# Side-chain requirements of a nanobody interface with UspA

The site examined here, on universal stress protein UspA from Eggerthellaceae, posed a problem of mixed chemistry. Nonpolar proline, isoleucine and methionine side chains lay among charged ones, so a binder had to cover hydrophobic surface without burying charges unpaired. All structures and binding outcomes below came from prediction, and none was measured.

Target sequence: MAVNTMLVAYDESEGAARALDMAASLAETNPQAHIDIVYVVPIPMLDEQQMVNFREILDMMLSDGEELLAEAGQRMGEDVAARTDSLLLTGTSPATEILKLIDQRDYDLVIVGNRGLSGLKEYMGSVSHKVLHGSSVPVLIAK

Starting nanobody: EVQLVESGGGLVQAGGSLRLSCVASGIDVEKRWIAWYRQPPGNERDWVATIFKDFILQADSVKGRFTVSRDNAKNTLYLQMNSLEPEDTATYYCWDLYEDIWGQGTLVTVSS

In silico complex, binder last:
């Protein structure tokens, strides 16, 4: 079973960077592989007055997201980068937006990161956890 | 792991002050949209204040009485509450927007 279409749920964490590196490694061994890198800028549900106050923060969050995805693109070799697309999305729930994307496109594999280890209890980030539980396609957790 | 831990709540007389802390781990508070919310007894959670980078937003109901600040070295946010009134009685939570993670809360009771 070939893995030809991969989605990487990305953010600023070290786990997300490992997820991207894993996707890139898989793509290096499969010339047909394509990678989508997605970052979701979270938008809280705000009333009209709050939204006016929030707009400047939103603009900064969008700019940060663009920079994050640009940095992700620079992590890859020329061949894999040519087969990679970056998707900047917005939504009130990053996990929900990622799950909608999974349902709208035909991915073979979704790759998510895990947070670093601390003590006896290991947590995936809340976004990664929700994607794992809600995905209609296989999910690989990059540890 | 991502965790938020609130502290500093307690019983205070009307007109008094309290300083709440929200200590974060697993995230960098300087880089995150983090908010203070409160839940009065028997009511829904209400937004109190938000901080993101150098931007601070506050609900109209607390302007002039509450101040939000951040100590990046301690990875901690603060809510300084002055001129407290009984209607400020609530459990106070901090919340990280991206992860949709809440702290366990700290109870503030303002007696008349």
């Amino acid at each position: 079973m070939a893995v030809n279409t991969m989605l990487v749920a990305y953010d600023e964490s070290e786990g997300a960077a490992r997820a991207l590196d894993m996707a890139a490694s898989l793509a290096e061994t499969n010339p047909q592989a394509h990678i989508d890198i997605v970052y979701v800028v979270p938008i809280p549900m705000l009333d009209e007055q709050q939204m006016v106050n929030f707009r400047e923060i939103l603009d900064m969050m969008l700019s940060d997201g663009e920079e994050l995805l640009a940095e992700a693109g620079q992590r890859m070799g020329e061949d894999v980068a040519a087969r990679t697309d970056s998707l900047l999305l917005t939504g009130t729930s990053p996990a929900t937006e990622i799950l909608k994307l999974i349902d709208q496109r035909d991915y073979d594999l979704v790759i998510v990161g895990n947070r670093g280890l601390s003590g006896l209890k290991e947590y995936m980030g809340s976004v990664s956890h929700k994607v794992l539980h809600g995905s209609s396609v296989p999910v690989l957790i990059a540890k | 792991e991502v965790q938020l831990v609130e502290s500093g709540g307690g019983l205070v007389q009307a007109g008094g002050s309290l300083r709440l802390s929200c200590v974060a781990s697993g995230i960098d508070v300087e880089k995150r949209w983090i908010a203070w919310y409160r839940q009065p007894p028997g009511n829904e959670r209400d937004w109190v204040a938000t901080i993101f980078k150098d931007f601070i937003l506050q609900a109209d109901s607390v302007k002039g009485r509450f101040t939000v600040s951040r100590d990046n070295a301690k990875n901690t946010l603060y809510l300084q509450m002055n001129s407290l009134e009984p209607e400020d009685t609530a459990t106070y939570y901090c919340w990280d927007l991206y992860e949709d993670i809440w702290g366990q809360g700290t109870l503030v009771t303002v007696s008349s």

Residues were numbered sequentially along each chain, without an antibody numbering scheme. Each mutant was made from, and compared with, the working design: the best up to that point, initially the starting nanobody. All edits were in the binder.

## 1. Gly26Leu/Tyr98Met

Looking at Gly26Leu/Tyr98Met, the predicted binding verdict was unfavorable. In CDR3, Tyr98 had rested against the target's Asp11, Tyr39, Pro42, Pro94 and Val127, while Gly26 in CDR1 only grazed target Arg115. The mutant could not be placed with confidence. Loss of the well-surrounded ring was a plausible cause, although the leucine may have contributed.

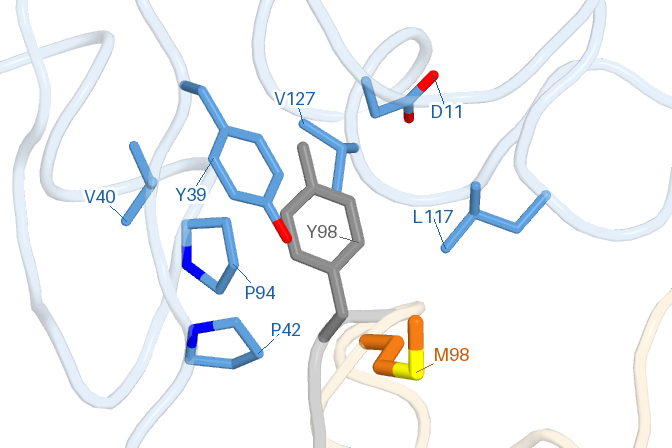
Tyr98Met near target Asp11, Tyr39, Pro42, Pro94 and Val127, with the old side chain gray, the new one orange and target residues blue. Throughout, dashed lines are the polar contacts of just the one model drawn; the description keeps to bonds found in a majority of the models.

## 2. Phe52Leu/Leu97Glu/Asp100Gly

For Phe52Leu/Leu97Glu/Asp100Gly, predicted binding was about steady. The binder shifted on the target. In CDR2, Phe52 had covered the target helix at Ile57, Met60 and Met61, whereas leucine met Pro42 and Met61. Glu97 kept the former leucine's contact with target Pro44 and hydrogen-bonded to the Met45 backbone. Gly100 gave up a salt bridge to target Lys130, and binder Lys53 lost its own to Asp64. Gains and losses apparently balanced, and the edits were not kept.

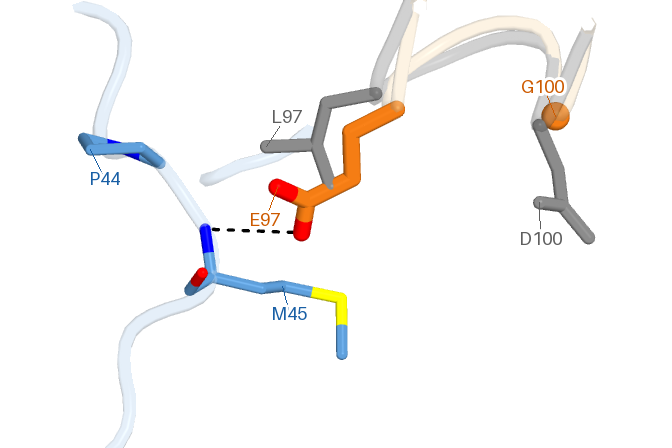
Leu97Glu and Asp100Gly with target Pro44 and Met45, the old binder laid onto the new pose.

## 3. Phe52Ile/Glu99Tyr

Summary for Phe52Ile/Glu99Tyr: a large predicted setback. No reliable pose emerged. Glu99 in CDR3, though close to the like charge of target Asp11, had hydrogen-bonded with target Ser126. A bulky tyrosine may not have fitted this polar spot, and the ring at binder position 52 was removed at the same time.

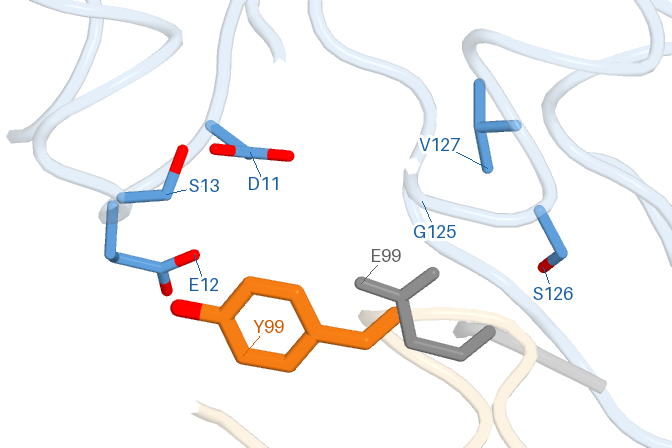
Glu99Tyr near target Asp11, Glu12, Ser126 and Val127.

## 4. Gly26His/Tyr98Phe

Looking at Gly26His/Tyr98Phe, the modelled verdict was unfavorable. The binder's placement was again uncertain. Phenylalanine retained the ring but lacked the hydroxyl, which might have mattered near target Asp11. As in mutant 1, however, Gly26 also changed, so the two positions could not be separated.

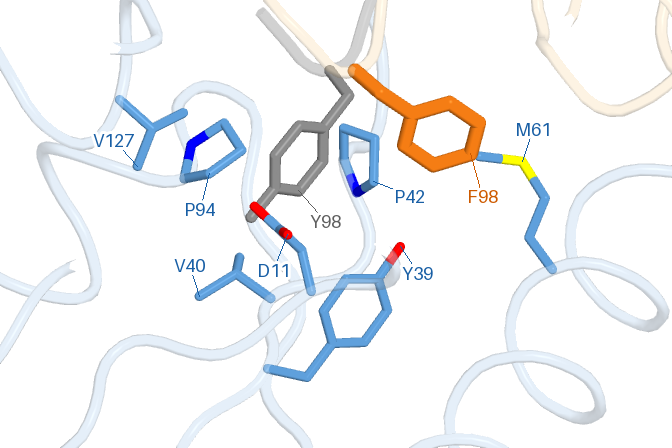
Tyr98Phe near target Asp11, Tyr39, Pro42 and Pro94, the mutant laid onto the earlier design's pose.

## 5. Phe55Lys/Leu57Ala

For Phe55Lys/Leu57Ala, predicted binding was higher. Phe55 in CDR2 had lain against the target's Glu56, Ile57 and Met60. Lysine kept contact with Met60 and formed a salt bridge with Glu56, a sensible fit for a hydrocarbon chain ending in a positive charge. Ala57 still reached target Ile57, and the backbone of binder Gln58 gained a hydrogen bond to target Asn53. Both edits entered the working design.

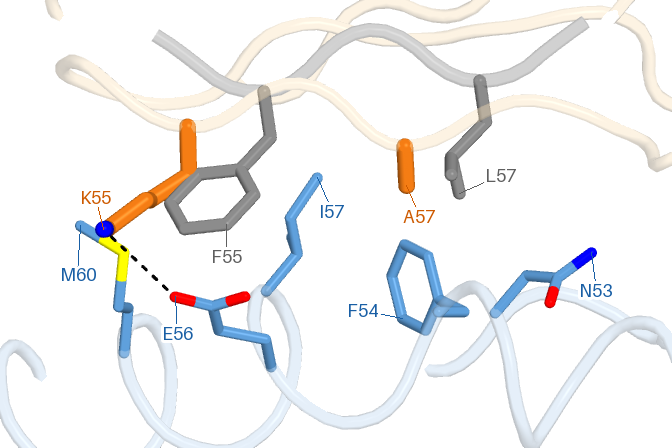
Phe55Lys and Leu57Ala beside target Asn53, Glu56, Ile57 and Met60.

## 6. Arg32Tyr/Asp100Phe

Summary for Arg32Tyr/Asp100Phe: a predicted setback. Arg32 in CDR1 had paired with target Glu12, despite the nearby Arg115, and tyrosine found no stable contact. Phe100 traded the salt bridge to target Lys130 for packing on Thr92. Binder Glu99 also lost a salt bridge that it made to Arg115 in the working design. The added packing probably could not repay these lost ion pairs.

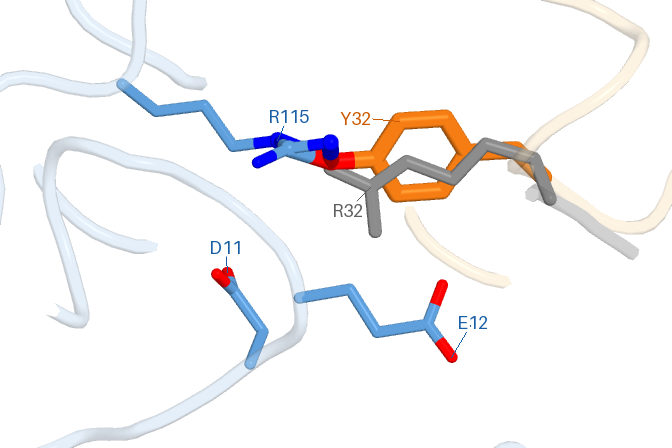
Arg32Tyr near target Asp11, Glu12 and Arg115.

## 7. Phe52Tyr/Ile56Thr/Glu99Asp

Looking at Phe52Tyr/Ile56Thr/Glu99Asp, the computed verdict was favorable. Tyr52 preserved the ring's packing on the target's Ile57, Met60 and Met61 and added a hydrogen bond to Asp64. The shorter Asp99 retained the salt bridge to target Arg115 and the backbone-mediated bonds with Ser126. Thr56, like the isoleucine, scarcely met the target. The new hydroxyl offered the simplest explanation, but it was not tested alone. All three edits were carried forward.

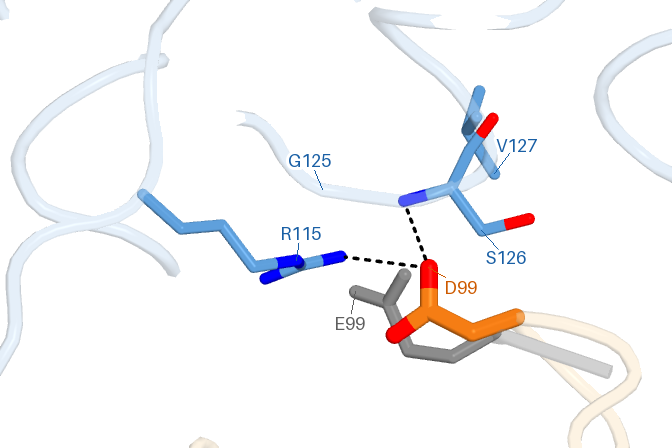
Glu99Asp beside target Arg115, Ser126 and Val127.

## 8. Leu97Met/Tyr98Met

For Leu97Met/Tyr98Met, expected binding was lower. Met97 covered the same target loop as leucine, Pro42 to Pro44. Met98, however, touched only Pro42, losing the tyrosine's hydrogen bond to target Asp11 and its packing on Pro94 and Val127. With Gly26 intact this time, the contacts pointed to position 98, where a flexible chain seemed a poor substitute for a polar ring.

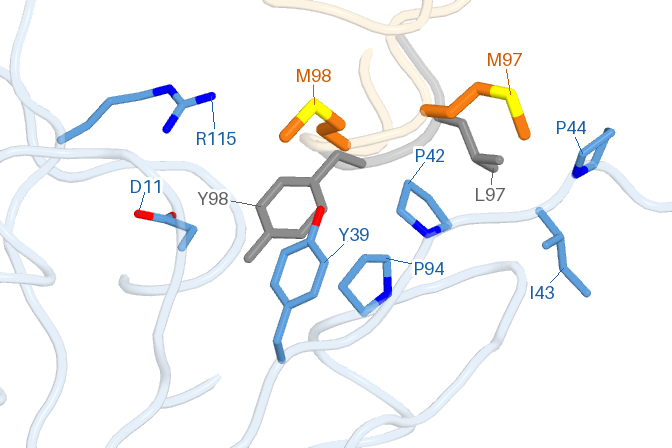
Tyr98Met and Leu97Met with target Asp11, Pro42, Ile43, Pro44 and Pro94.

## 9. Tyr52Trp/Asp99Leu

Summary for Tyr52Trp/Asp99Leu: a large computed setback. The complex had no dependable pose. Tryptophan removed the hydroxyl that had bonded to target Asp64, and leucine removed the charge that had paired with target Arg115. Either loss could have been responsible.

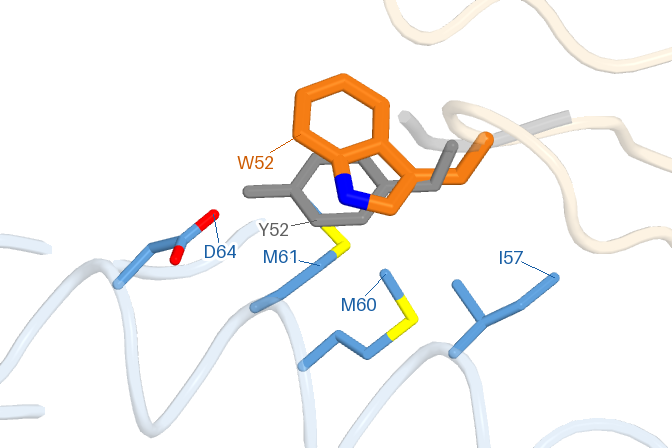
Tyr52Trp near target Ile57, Met60, Met61 and Asp64.

## 10. Trp33Ala/Leu97Met

Looking at Trp33Ala/Leu97Met, the predicted verdict was favorable. Trp33 in CDR1 had packed against the target's Pro44, Phe54 and Met61, whereas alanine only brushed Met61. Other binder residues gained contacts: Met97 extended to target Phe54, Trp95 reached Pro44, Thr50 met Ile57, and the Gly26 backbone bonded to Ser118. Removing the large indole may have let the surfaces settle together, although neither edit was isolated. Both joined the working design.

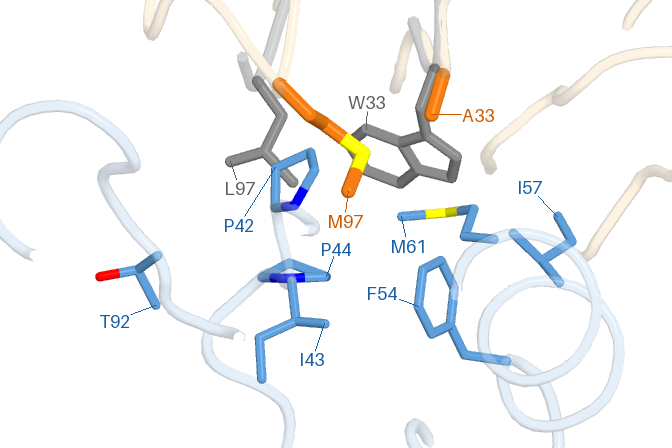
Leu97Met and Trp33Ala with target Pro42, Pro44, Phe54 and Met61.

## 11. Gly26Tyr/Lys53Arg/Asp100Trp

For Gly26Tyr/Lys53Arg/Asp100Trp, modelled binding was lower. Tyr26 packed on target Tyr123 but lacked the glycine's backbone hydrogen bonds to Ser118 and Tyr123. Arg53 preserved the salt bridge to target Asp64. Trp100 lay on target Thr92 and Ser93, where aspartate had by then made only marginal contact. The lost hydrogen bonds, or a large ring against small polar residues, may have outweighed the extra packing.

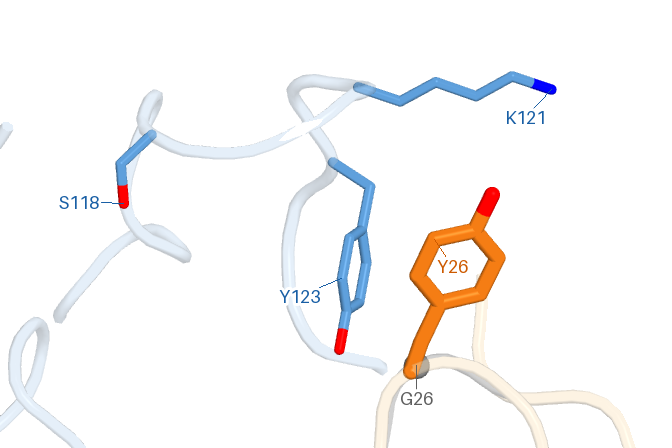
Gly26Tyr beside target Ser118, Lys121 and Tyr123.

## 12. Tyr52Arg/Asp54Asn/Asp100Thr

Summary for Tyr52Arg/Asp54Asn/Asp100Thr: a large predicted setback. Arg52 formed salt bridges with target Glu12 and Asp64, Thr100 hydrogen-bonded to target Lys130, and Asn54 remained peripheral. Binder Gly26 exchanged its bond to Ser118 for one to Arg115. These contacts did not explain the size of the decline. One possibility was the cost of burying a charge against the target's methionines.

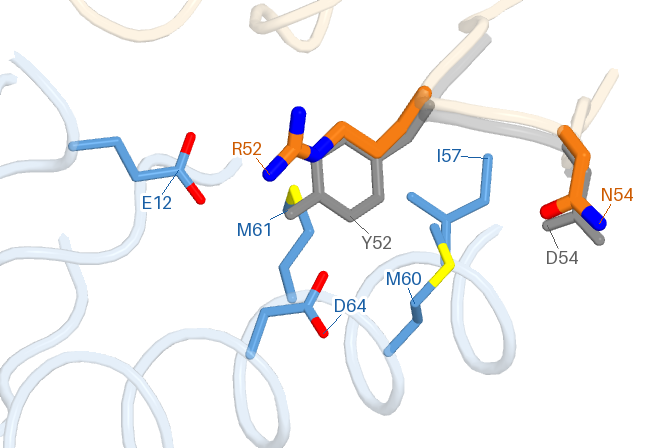
Tyr52Arg and Asp54Asn with target Glu12, Met60, Met61 and Asp64.

## 13. Arg32Val/Met97Trp/Asp100Tyr

Looking at Arg32Val/Met97Trp/Asp100Tyr, the computed verdict was strongly unfavorable. Val32, like tyrosine earlier, abandoned the salt bridge to target Glu12. Trp97 reached target Met61 but left Ile43, and Tyr100 rested on Thr92 and Ser93. Binder Trp95 lost Pro44 and Gly26 lost Ser118, suggesting that the added bulk disturbed the fit.

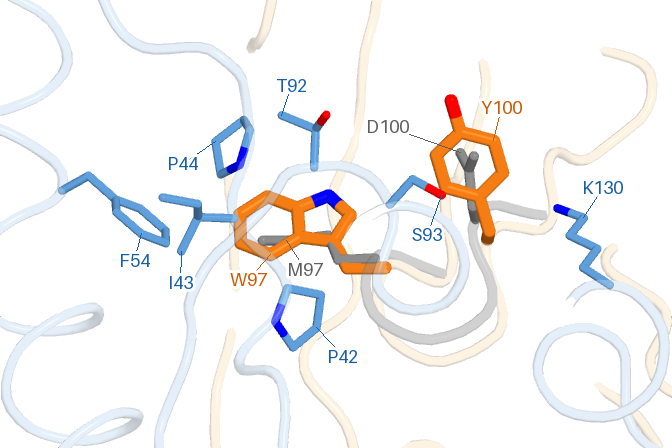
Met97Trp and Asp100Tyr with target Pro42, Pro44, Phe54, Thr92 and Ser93.

## 14. Ala33Met/Asp54Asn/Asp99Asn

For Ala33Met/Asp54Asn/Asp99Asn, predicted binding was lower. Met33 added packing on target Phe54 and Met61, while Asn54 made no lasting contact. Asn99, similar to aspartate in shape but uncharged, lost both the salt bridge to target Arg115 and the bond to Ser126. This suggested that the charge at position 99 mattered, though renewed bulk at position 33 may also have hurt.

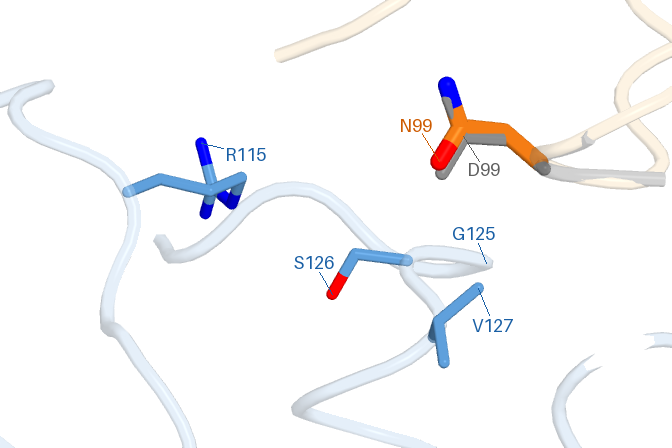
Asp99Asn near target Arg115, Ser126 and Val127.

## 15. Gly26Arg/Lys31Arg

Summary for Gly26Arg/Lys31Arg: a neutral change in predicted binding. Arg26 replaced the glycine's backbone bonds with packing on target Leu117 and Tyr123 and a hydrogen bond to Tyr123. Arg31, like lysine, barely reached target Glu12. Position 26 thus tolerated a long side chain, perhaps because this one could still hydrogen-bond. The working design was unchanged.

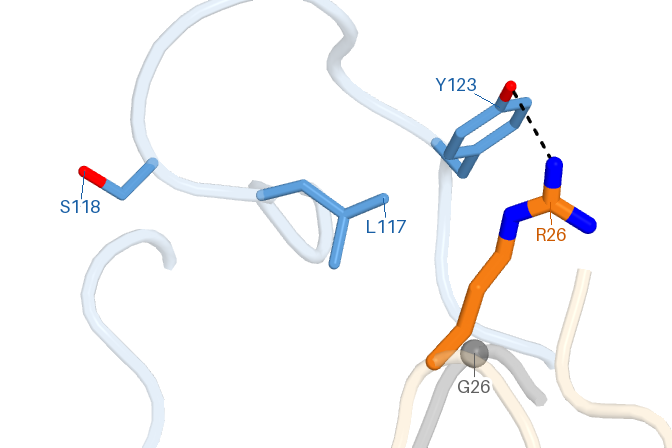
Gly26Arg beside target Leu117, Ser118 and Tyr123.

## 16. Tyr52Trp/Asp100Trp

Looking at Tyr52Trp/Asp100Trp, the modelled verdict was strongly unfavorable. Trp52 covered the target helix but made no hydrogen bond to Asp64. Trp100 again lay on target Thr92 and Ser93, and binder Gly26 lost its bond to Ser118. Broader packing apparently did not replace these polar contacts.

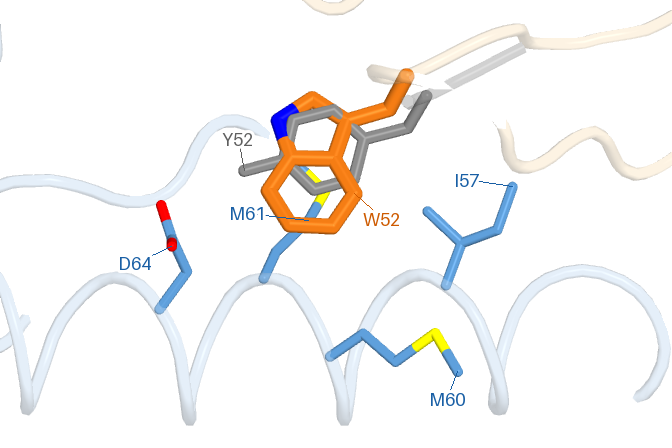
Tyr52Trp against target Ile57, Met60, Met61 and Asp64.

## What the predictions favored

The best design was mutant 10, which carried Trp33Ala/Phe52Tyr/Phe55Lys/Ile56Thr/Leu57Ala/Leu97Met/Glu99Asp. It was predicted to bind far better than the starting nanobody, with a confidently modelled interface.

Final nanobody: EVQLVESGGGLVQAGGSLRLSCVASGIDVEKRAIAWYRQPPGNERDWVATIYKDKTAQADSVKGRFTVSRDNAKNTLYLQMNSLEPEDTATYYCWDMYDDIWGQGTLVTVSS

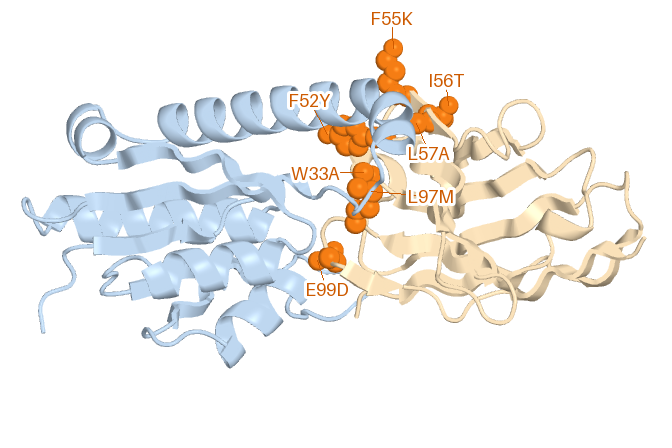
The final complex, with the target pale blue, the binder pale orange and side chains that differ from the start as orange spheres.

The predictions favored nonpolar packing bordered by matched polar groups. In CDR3, this meant a flexible hydrophobic residue at position 97 against target Pro42 to Pro44 and Phe54, a tyrosine at 98 among Asp11, Tyr39, Pro94 and Val127, and an acid at 99 for Arg115 and Ser126. In CDR2, tyrosine at 52 covered the target's methionines and bonded to Asp64, while lysines at 53 and 55 paired with Asp64 and Glu56. Arg32 supplied a partner for target Glu12, and small side chains at binder positions 33 and 57 accompanied improvements.

Because edits always came in groups, these preferences remained inferences. The predictions argued against replacing Tyr98 or Arg32, neutralizing position 99, putting tryptophan or arginine at 52, and adding aromatic bulk at 100. Extra contact area generally did not help when a hydrogen bond or ion pair was given up for it.